# A Minibinder on the Helix and Sheet Edge of a Glycosyltransferase-Like Domain

The surface covered by the binder was a largely hydrophobic stretch of helix and β-sheet, bounded by an exposed strand. It belonged to the glycosyltransferase subfamily 4-like N-terminal domain-containing protein of Hymenobacter sp., possibly represented here by a single domain. All structures and changes in binding described below were computed, and none was measured.

Target sequence: MHVAVTTRFLLPGGQLEGLGRYTFETLSELVRQQPDWQFHFLFDRPYDERYLLAPNVVPHVLAPPARHPLLMLAWYEGAVAAWLRRHRPAALLSPEGFTVLRTQVPRVLVLHDLAYVHRPQDMGTLMRRYYARYVPRFARAAAQLVAVSEATSCAAARAKRGT

Starting binder, 64 residues: PKILVAIIIALILKLANPDDDDEPSDEPVYIKANANDDDSDDKIKKFPKKALKSRIVIIEFIPQ

Here is the predicted structure of the unmutated complex.
């Protein structure tokens, strides 16, 4: 079975932080538990070899580097969408809070810790507008939505329950 | 992250092999787990079955 994974937050060099680290830990366990699945990691930049977690991981680098909201649209809706049309995996796993709208491939969207909702000042103005405009669309388009809240984010978890 | 991974695996398997018995609900399913639940084999089996009932799964890891 072939599963595509968007891995934009698996950055080259240095130590992973926040969502990148959590994504890496999640993908490491997933790949370990499913050695019979072929995982296609889709990177927007040259990747660090440490992300080739097992023989069943195949890396793909797709331009452009998604360092700006317009480039993110080009990457997700252009490059990744085209890759999905050509390769037709069984599913797309989107563990980073962003996914592809223009595809027929079933998508699992994972939303980790709603820091972007609770700390809008930590985002640039264009990124905040991009996220606010597209996240509801991602949630409606995904076949499955998984939202995760951790104990260290008790205020965020209580806010979600209180609304 | 063993509970989250178990849920992801179950969801991908369902998408790859759709059932005709149920449409998943749009009503969110809440899974409340404490930090120690990753060690529980029963919770690792139970939570994916619960997650399959809905298109929207909310996992809350809460302190004990």
């Amino acid at each position: 079975m072939h599963v595509a994974v968007t891995t934009r937050f698996l950055l080259p060099g240095g130590q992973l932080e926040g969502l990148g680290r959590y994504t890496f830990e999640t993908l490491s366990e997933l790949v370990r538990q499913q050695p019979d699945w072929q995982f296609h990691f889709l990177f927007d930049r040259p990747y660090d070899e440490r992300y080739l977690l097992a023989p069943n991981v195949v890396p793909h680098v797709l331009a452009p580097p998604a360092r700006h909201p317009l480039l993110m649209l080009a990457w997700y809706e252009g490059a990744v969408a085209a890759w999905l049309r050509r390769h037709r995996p069984a599913a797309l796993l989107s563990p980073e809070g962003f996914t592809v709208l223009r595809t027929q491939v079933p998508r699992v969207l994972v939303l980790h810790d709603l820091a972007y909702v609770h700390r809008p000042q930590d985002m640039g103005t264009l990124m905040r507008r991009y996220y606010a405009r597209y996240v509801p669309r991602f949630a409606r388009a995904a076949a499955q939505l998984v939202a995760v809240s951790e104990a260290t984010s008790c205020a965020a978890a209580r806010a979600k329950r209180g609304t | 992250p063993k509970i989250l991974v178990a849920i992801i695996i179950a969801l991908i398997l369902k998408l790859a092999n759709p059932d005709d018995d149920d449409e998943p609900s749009d009503e969110p399913v809440y899974i409340k787990a404490n930090a120690n639940d990753d060690d529980s084999d029963d919770k690792i089996k139970k939570f994916p079955k619960k997650a399959l009932k809905s298109r929207i799964v909310i996992i809350e890891f809460i302190p004990q």

The binder's first helix laid L4, V5, I8, I9, L11, I12, L13 and L15 across the target. Its second strand, entered through R55, formed backbone hydrogen bonds with the target's L145, A147 and S149. Each mutant was made from the current lead, initially this starting design, and compared with it.

## The binding helix and the paired strand

Following L11W+L13E+L15W, the target was predicted to be bound about as well as by the current lead. The binder's W11 kept leucine's contacts with the target's V108 and Q144, added L145 and V146, and hydrogen-bonded to Q144. W15 likewise spread onto the target's A91, R107 and V108, while E13 still met its W37. This end of the helix evidently had room for large rings, but the extra contact brought no net gain, and the changes were not kept.

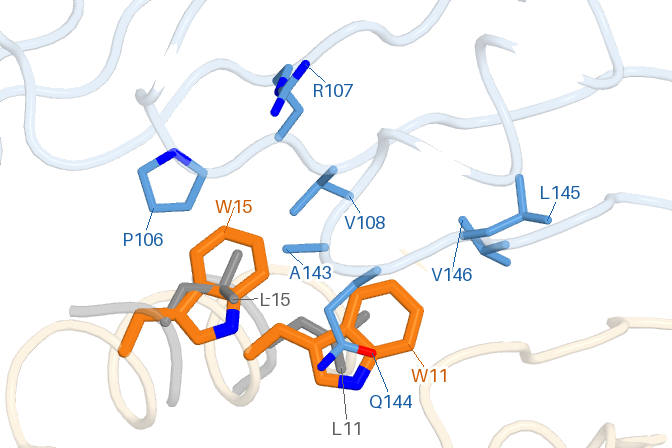
L11W and L15W near the target's P106, V108, Q144 and V146, with old side chains gray, new ones orange and target residues blue. Each close-up shows one of several predicted models, with close polar atoms joined by dashes; a bond that most other predictions lack is treated as absent in the text.

Taken as a set, K32L+I59R+F61L appeared to disfavor binding strongly in the prediction. The mutant could not be placed reliably, so its contacts were unknown. In the lead, K32 had no lasting contact, while I59 rested on the target's V146 and F61 on its V148 and E150. A charged arginine would plausibly be a poor partner for V146.

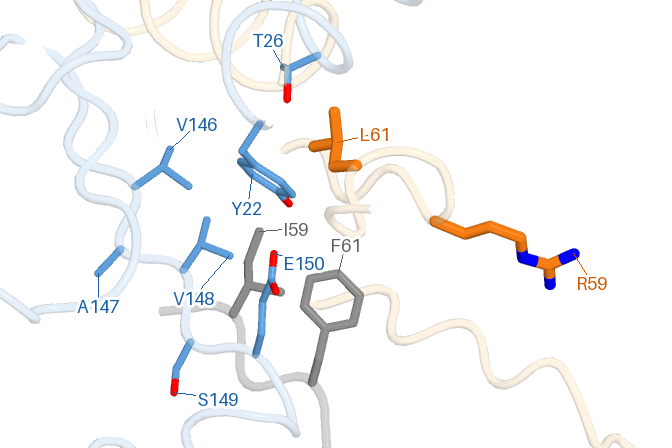
I59R and F61L, overlaid on the earlier design's pose, near the target's V146, V148 and E150.

The R55W+V57M+E60D mutant was predicted to bind more weakly than the current lead. Its position on the target was uncertain. The binder's R55 had hydrogen-bonded to the backbone of the target's A139 and A142, a role that tryptophan, with a single ring NH, would struggle to fill. V57M also removed a β-branched residue, well suited to strands, from the pairing with the target's L145 and A147. E60 had only grazed the target.

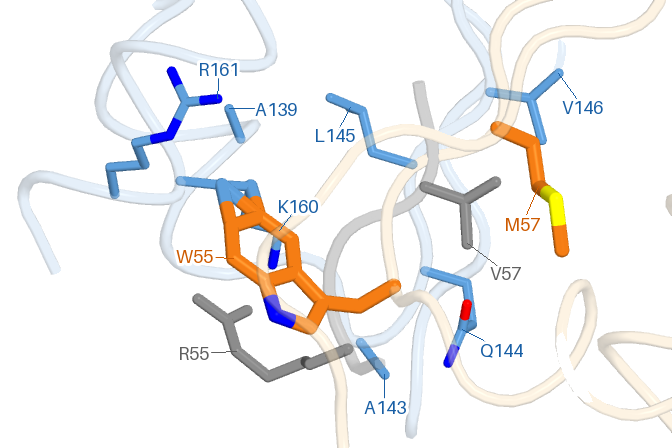
R55W and V57M near the target's A139, A143, L145 and V146.

## The middle of the helix

Put simply, I9L+L13F+S54P was expected to make the binder stick less tightly. No dependable complex emerged. The binder's I9 had nestled among the target's L30, Q33, Q34 and W37, with L13 also against W37. Both replacements were hydrophobic, so shape may have mattered here, although a proline just before the binder's R55 could equally have strained the approach to the strand.

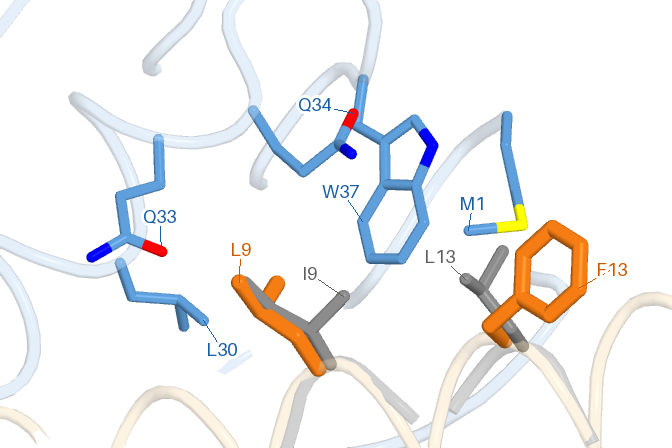
I9L and L13F near the target's L30, Q33, Q34 and W37.

After V5Y+L15Q+V57F, the computed binding was worse than that of the current lead. Again the model settled on no clear arrangement. The binder's compact V5 had sat against T26, E29 and L30 of the target helix, where tyrosine may have been too bulky. Glutamine also made the contact with the target's P106 and A143 more polar, and phenylalanine displaced the strand's valine.

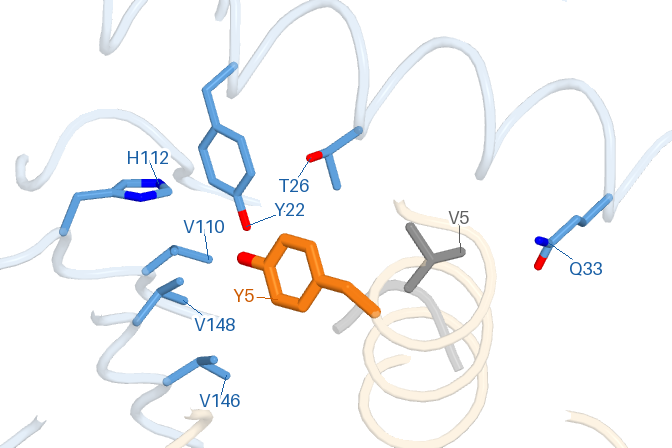
V5Y near the target's Y22, T26 and Q33.

Together, I8D+I12M+V57M appeared to work against binding in the model. The mutant had no trustworthy placement. In the lead, I8 lay on the target's L93, and I12 on its V3 and W37. Burying aspartate against leucine would strip water from a charge without supplying a partner, making I8D a likely culprit, though both methionines remained suspects.

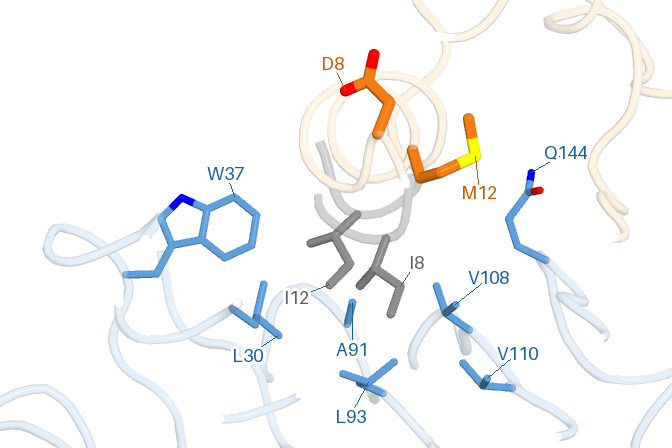
I8D and I12M, overlaid on the earlier design's pose, near the target's L30, W37 and L93.

## The flanks of the interface

The L11A+K32I+F61R mutant and the current lead were predicted to bind about equally. The binder's A11 lost the target's V108 but still reached Q144, and I32 stayed clear of the interface. R61 preserved phenylalanine's contacts with the target's V148 and E150, adding a salt bridge to E150 and a backbone hydrogen bond to A151. Arginine's long aliphatic stem and charged tip seemed to suit this mixed surface, perhaps offsetting the smaller residue at 11. The lead was unchanged.

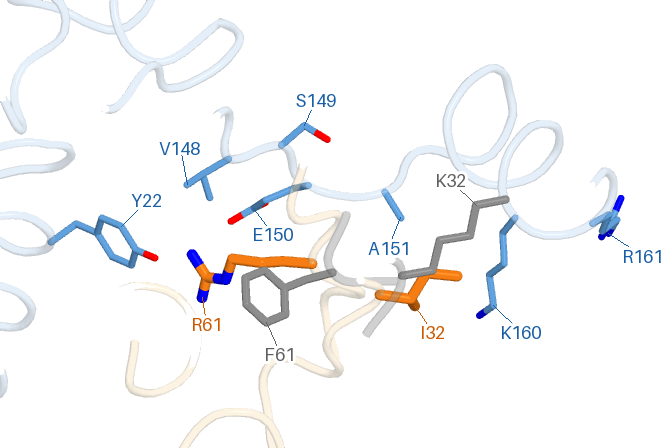
F61R and K32I, with the target's V148, E150, K160 and R161.

In short, I3V+L13A+E60K was predicted to make the binder hold the target more tightly. Neither residue at binder position 3 made steady contact, and K60, like glutamate, only brushed the target's S149. A13 still touched the target's W37, and the binder's A16 now met the target's M1. A smaller residue at 13 may have let the helix end settle, but no change was tested alone. All three were carried forward in the new lead.

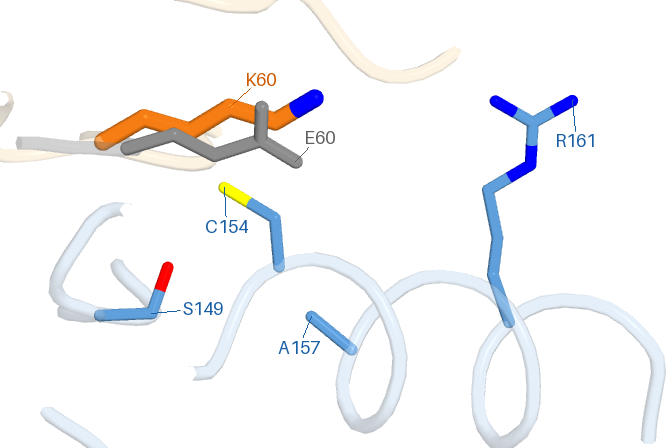
E60K near the target's S149, C154, A157 and R161.

## The helix core and the strand backbone

Following I9H+L11Y+R55L, the target was expected to be bound far worse than by the current lead. No convincing pose was found. Histidine brought a polar ring to the site beside the target's L30 and W37, and leucine could not reproduce arginine's side-chain hydrogen bonds to the backbone of the target's A139 and A142. Bulk at binder position 11 seemed a less likely cause, since tryptophan had been accommodated there.

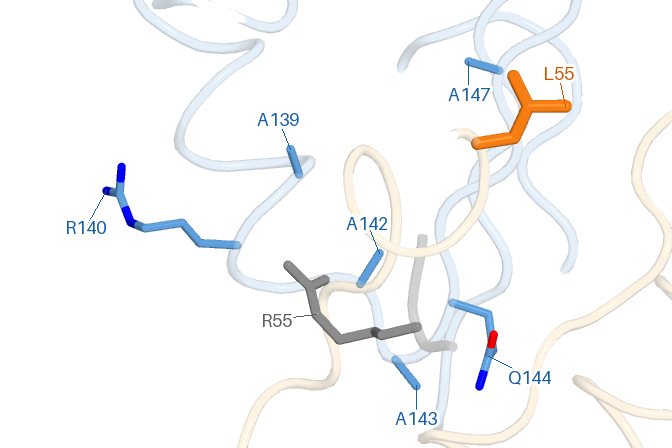
R55L, overlaid on the earlier design's pose, near the target's A139, A142 and A143.

As a group, L4Y+I9V+I59T appeared to weigh heavily against predicted binding. The binder's Y4 gained a hydrogen bond to the target's Y22 but lost T26, and the shorter V9 no longer reached the target's L30 or Q33. T59 kept its backbone pairing while giving up the target's V146. The binder's I8 and L11 also lost hydrophobic contacts, and F61 its backbone bond to the target's S149. New polar contacts apparently could not repay this loosening.

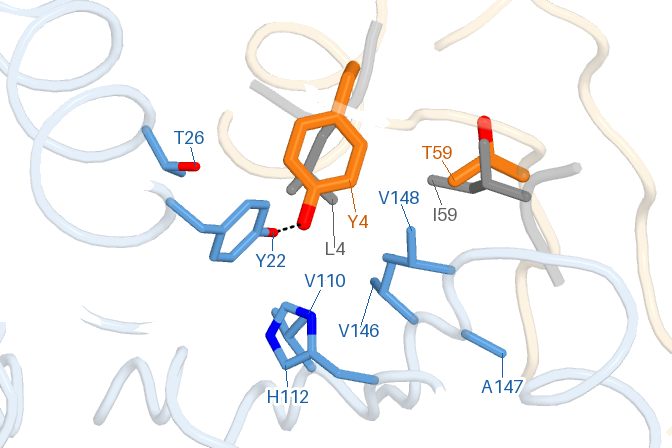
L4Y and I59T near the target's Y22, T26, V146 and V148.

## The strands and the binder's tail

Set against the current lead, the Y30P+F61Y+I62V mutant was computed to bind much more weakly. Its binding mode was unresolved. The binder's F61 had lain against the target's V148 and E150, and I62 against its A151. Y30 had no steady contact but belonged to the binder's first strand, where proline would remove a backbone NH and might damage the fold.

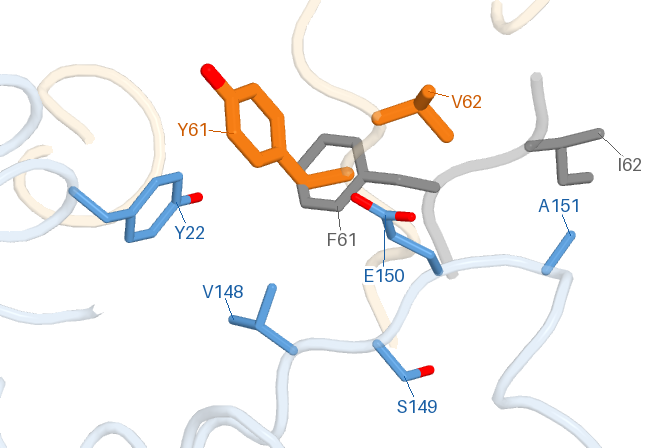
F61Y and I62V, overlaid on the earlier design's pose, near the target's V148, E150 and A151.

Put simply, Y30E+I56W+V57L was predicted to make the binder stick far less tightly. Yet W56 met the target's L145 more fully than isoleucine had, and L57 kept its backbone bonds while touching the target's V146. E30 remained off the interface, and the binder's R55 lost contact with the target's A143. These contacts hardly explained so large a decline. Replacing three good strand-forming residues may have weakened the binder's own sheet.

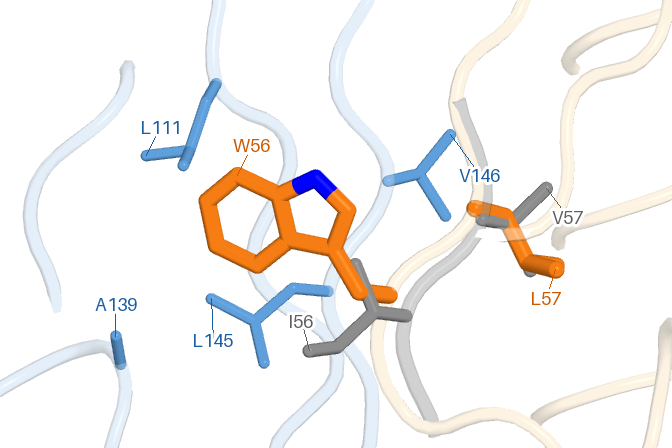
I56W and V57L near the target's L111, A139, L145 and V146.

With P48A+I62V+Q64N, the target was predicted to be bound far better than by the current lead. Binder positions 48 and 64 had no steady contact before or after, and V62 traded isoleucine's contact with the target's A151 for a glancing one with T152. The interface thus offered no explanation. Alanine could have steadied the binder's second helix in place of proline, but that remained conjecture. This mutant became the lead, with all three changes retained.

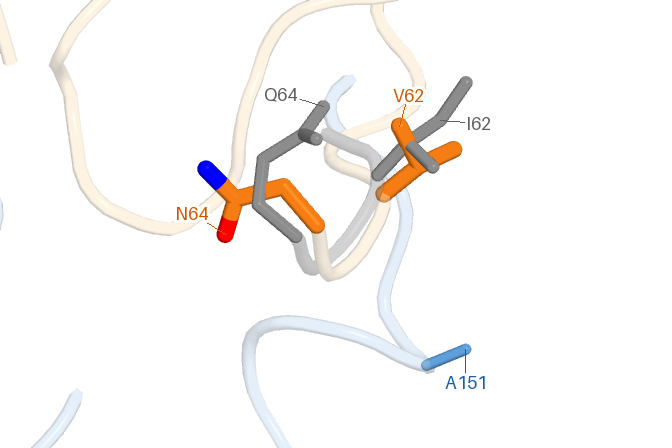
I62V and Q64N, with the target's A151.

## The far end of the helix

In combination, A13L+D39Y+N64Q appeared strongly unfavorable to predicted binding. The restored L13 touched the target's W37, as alanine had, but the target's M1 now met the binder's I12 instead of A16. This mirrored the earlier gain of the A16 contact and hinted that a small residue at 13 seated the helix better. Binder positions 39 and 64 stayed off the target, though indirect effects could not be excluded.

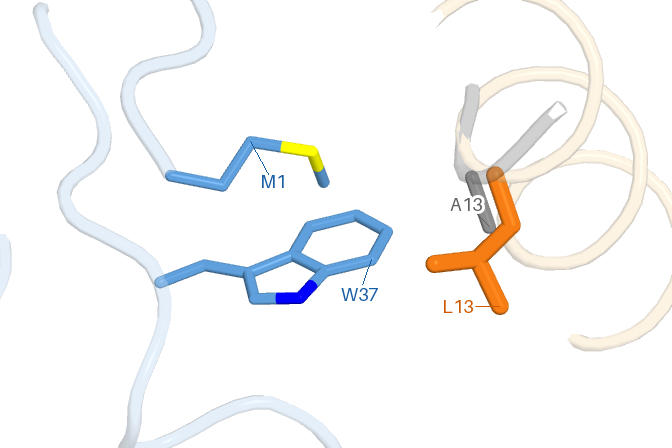
A13L near the target's M1 and W37.

The L15I+A51V+F61M mutant was expected to be a weaker binder than the current lead. I15 kept the target's P106 but shifted from A143 and Q144 toward A91 and R107, and the binder's L11 and A13 lost contacts too. M61 made backbone bonds to the target's S149 and A151 and touched E150, yet left V148. V51 was away from the interface. Slippage along the helix and the uncovered V148 could both have contributed.

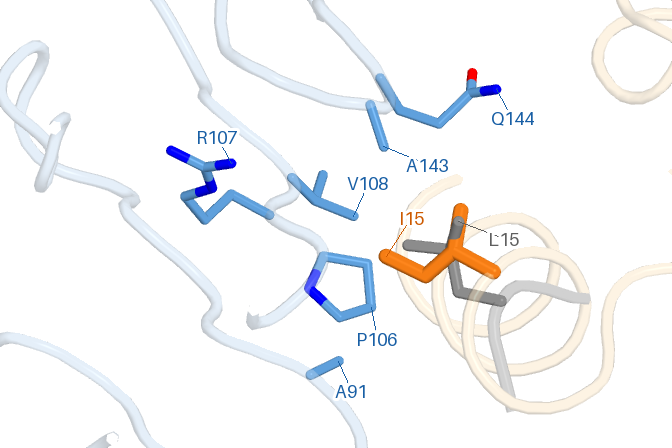
L15I near the target's A91, P106, R107, A143 and Q144.

In plain terms, I12M+A16G+F61L loosened the binder's predicted grip. This happened although M12 added the target's A91 and L93 to V3 and W37, and L61 held the target's V148 while gaining backbone bonds to S149 and A151. G16, lacking a methyl group, only skimmed the target's M1 and A90. Glycine's poor helix propensity and methionine's flexibility may have outweighed the added contacts.

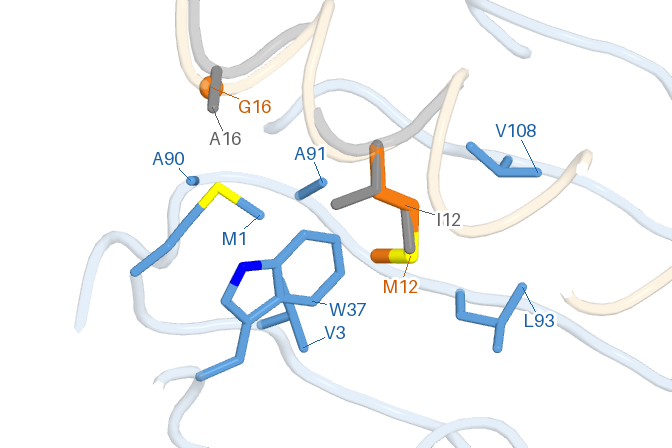
I12M and A16G near the target's M1, V3, W37, A91 and L93.

## The surface around the target's Y22 and V148

Following A51Y+I58V+F61H, the modelled binding was much worse than that of the current lead. H61 made a backbone bond to the target's S149 but abandoned V148, and the binder's V57 lost the target's V146. V58 rested more firmly on the target's A147, while Y51 made no lasting contact. Histidine may have been too polar and short to cover V148 as phenylalanine and arginine's stem had.

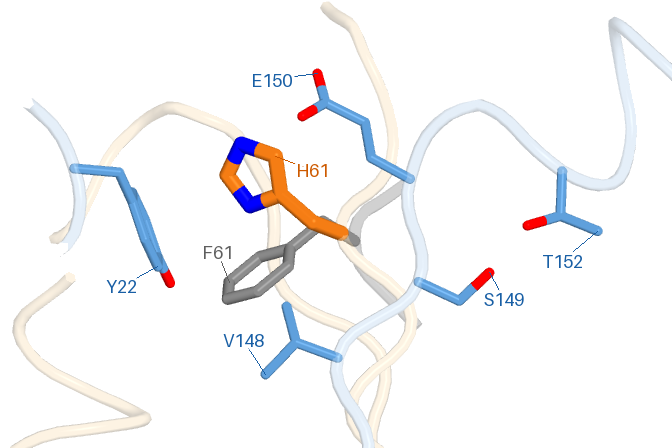
F61H near the target's Y22, V148, S149 and E150.

Taken together, P1M+L11V+K60E appeared to disfavor binding in the calculation. The binder's new methionine kept the target's E25 and T26 but lost Y22. V11 no longer reached the target's V108, and the binder's V57 came away from V146, despite new hydrogen bonds from the backbone of binder residues 54 and 55 to the target's Q144. E60 remained peripheral. Thinner hydrophobic coverage was a possible cause, though losing V108 had been tolerated in the mutant containing L11A.

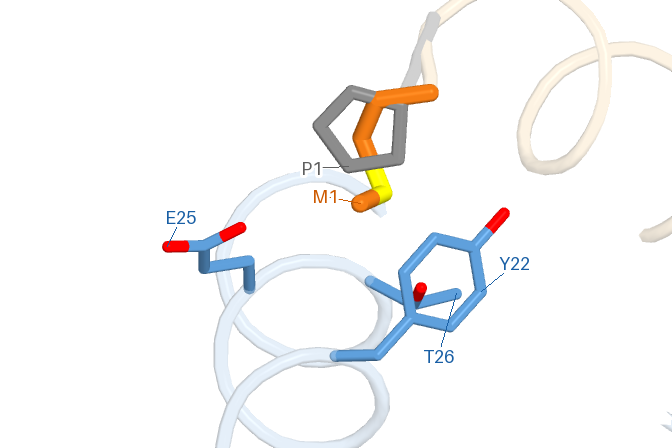
P1M near the target's Y22, E25 and T26.

Compared with the current lead, the I9W+L11N+F61H mutant was predicted to bind more weakly. Despite its size, W9 touched only the target's L30 and Q34, losing Q33 and W37. N11 lost the target's V108, and H61 exchanged V148 for a hydrogen bond to Y22. The binder's V57 again left the target's V146. As with L4Y, a hydrogen bond to the target's Y22 did not appear to compensate for hydrophobic losses.

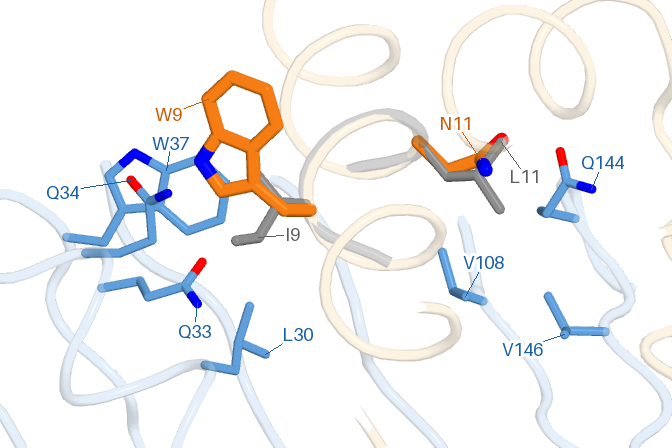
I9W and L11N near the target's L30, Q34, W37, V108 and Q144.

## The whole interface

The best design combined I3V+L13A+E60K with P48A+I62V+Q64N. It had a confidently modelled interface and was predicted to bind far better than the start.

Final binder: PKVLVAIIIALIAKLANPDDDDEPSDEPVYIKANANDDDSDDKIKKFAKKALKSRIVIIKFVPN

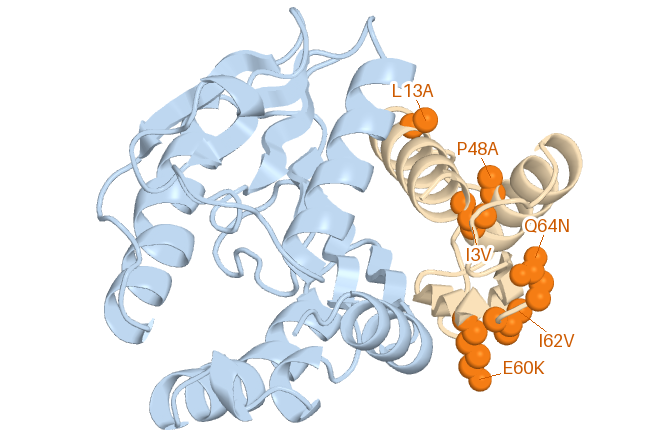
The final complex, with the target pale blue, the binder pale orange and side chains differing from the start shown as orange spheres.

Because changes always came in groups, preferences at single positions were inferences. The predictions favored an aliphatic helix face, with binder L4 and V5 on the target helix, I8 on the target's L30 and L93, I9 between its L30 and W37, and I12 on its V3 and W37. Every mutant replacing one of these fared worse. Alanine was favored at binder positions 13 and 16, beside the target's W37 and M1. Position 11 tolerated large or small hydrophobic residues, and position 15 leucine or tryptophan.

Along the sheet edge, the predictions favored binder R55 for hydrogen bonding to the target's backbone, and β-branched, hydrophobic V57 and I59 to pair with the target strand and cover its V146. Binder position 61 did best with phenylalanine on the target's V148, with arginine a possible alternative that also engaged E150. The predictions argued against charged or polar groups in the hydrophobic core, proline in a strand, glycine in the binding helix, and extra bulk added merely for more contact.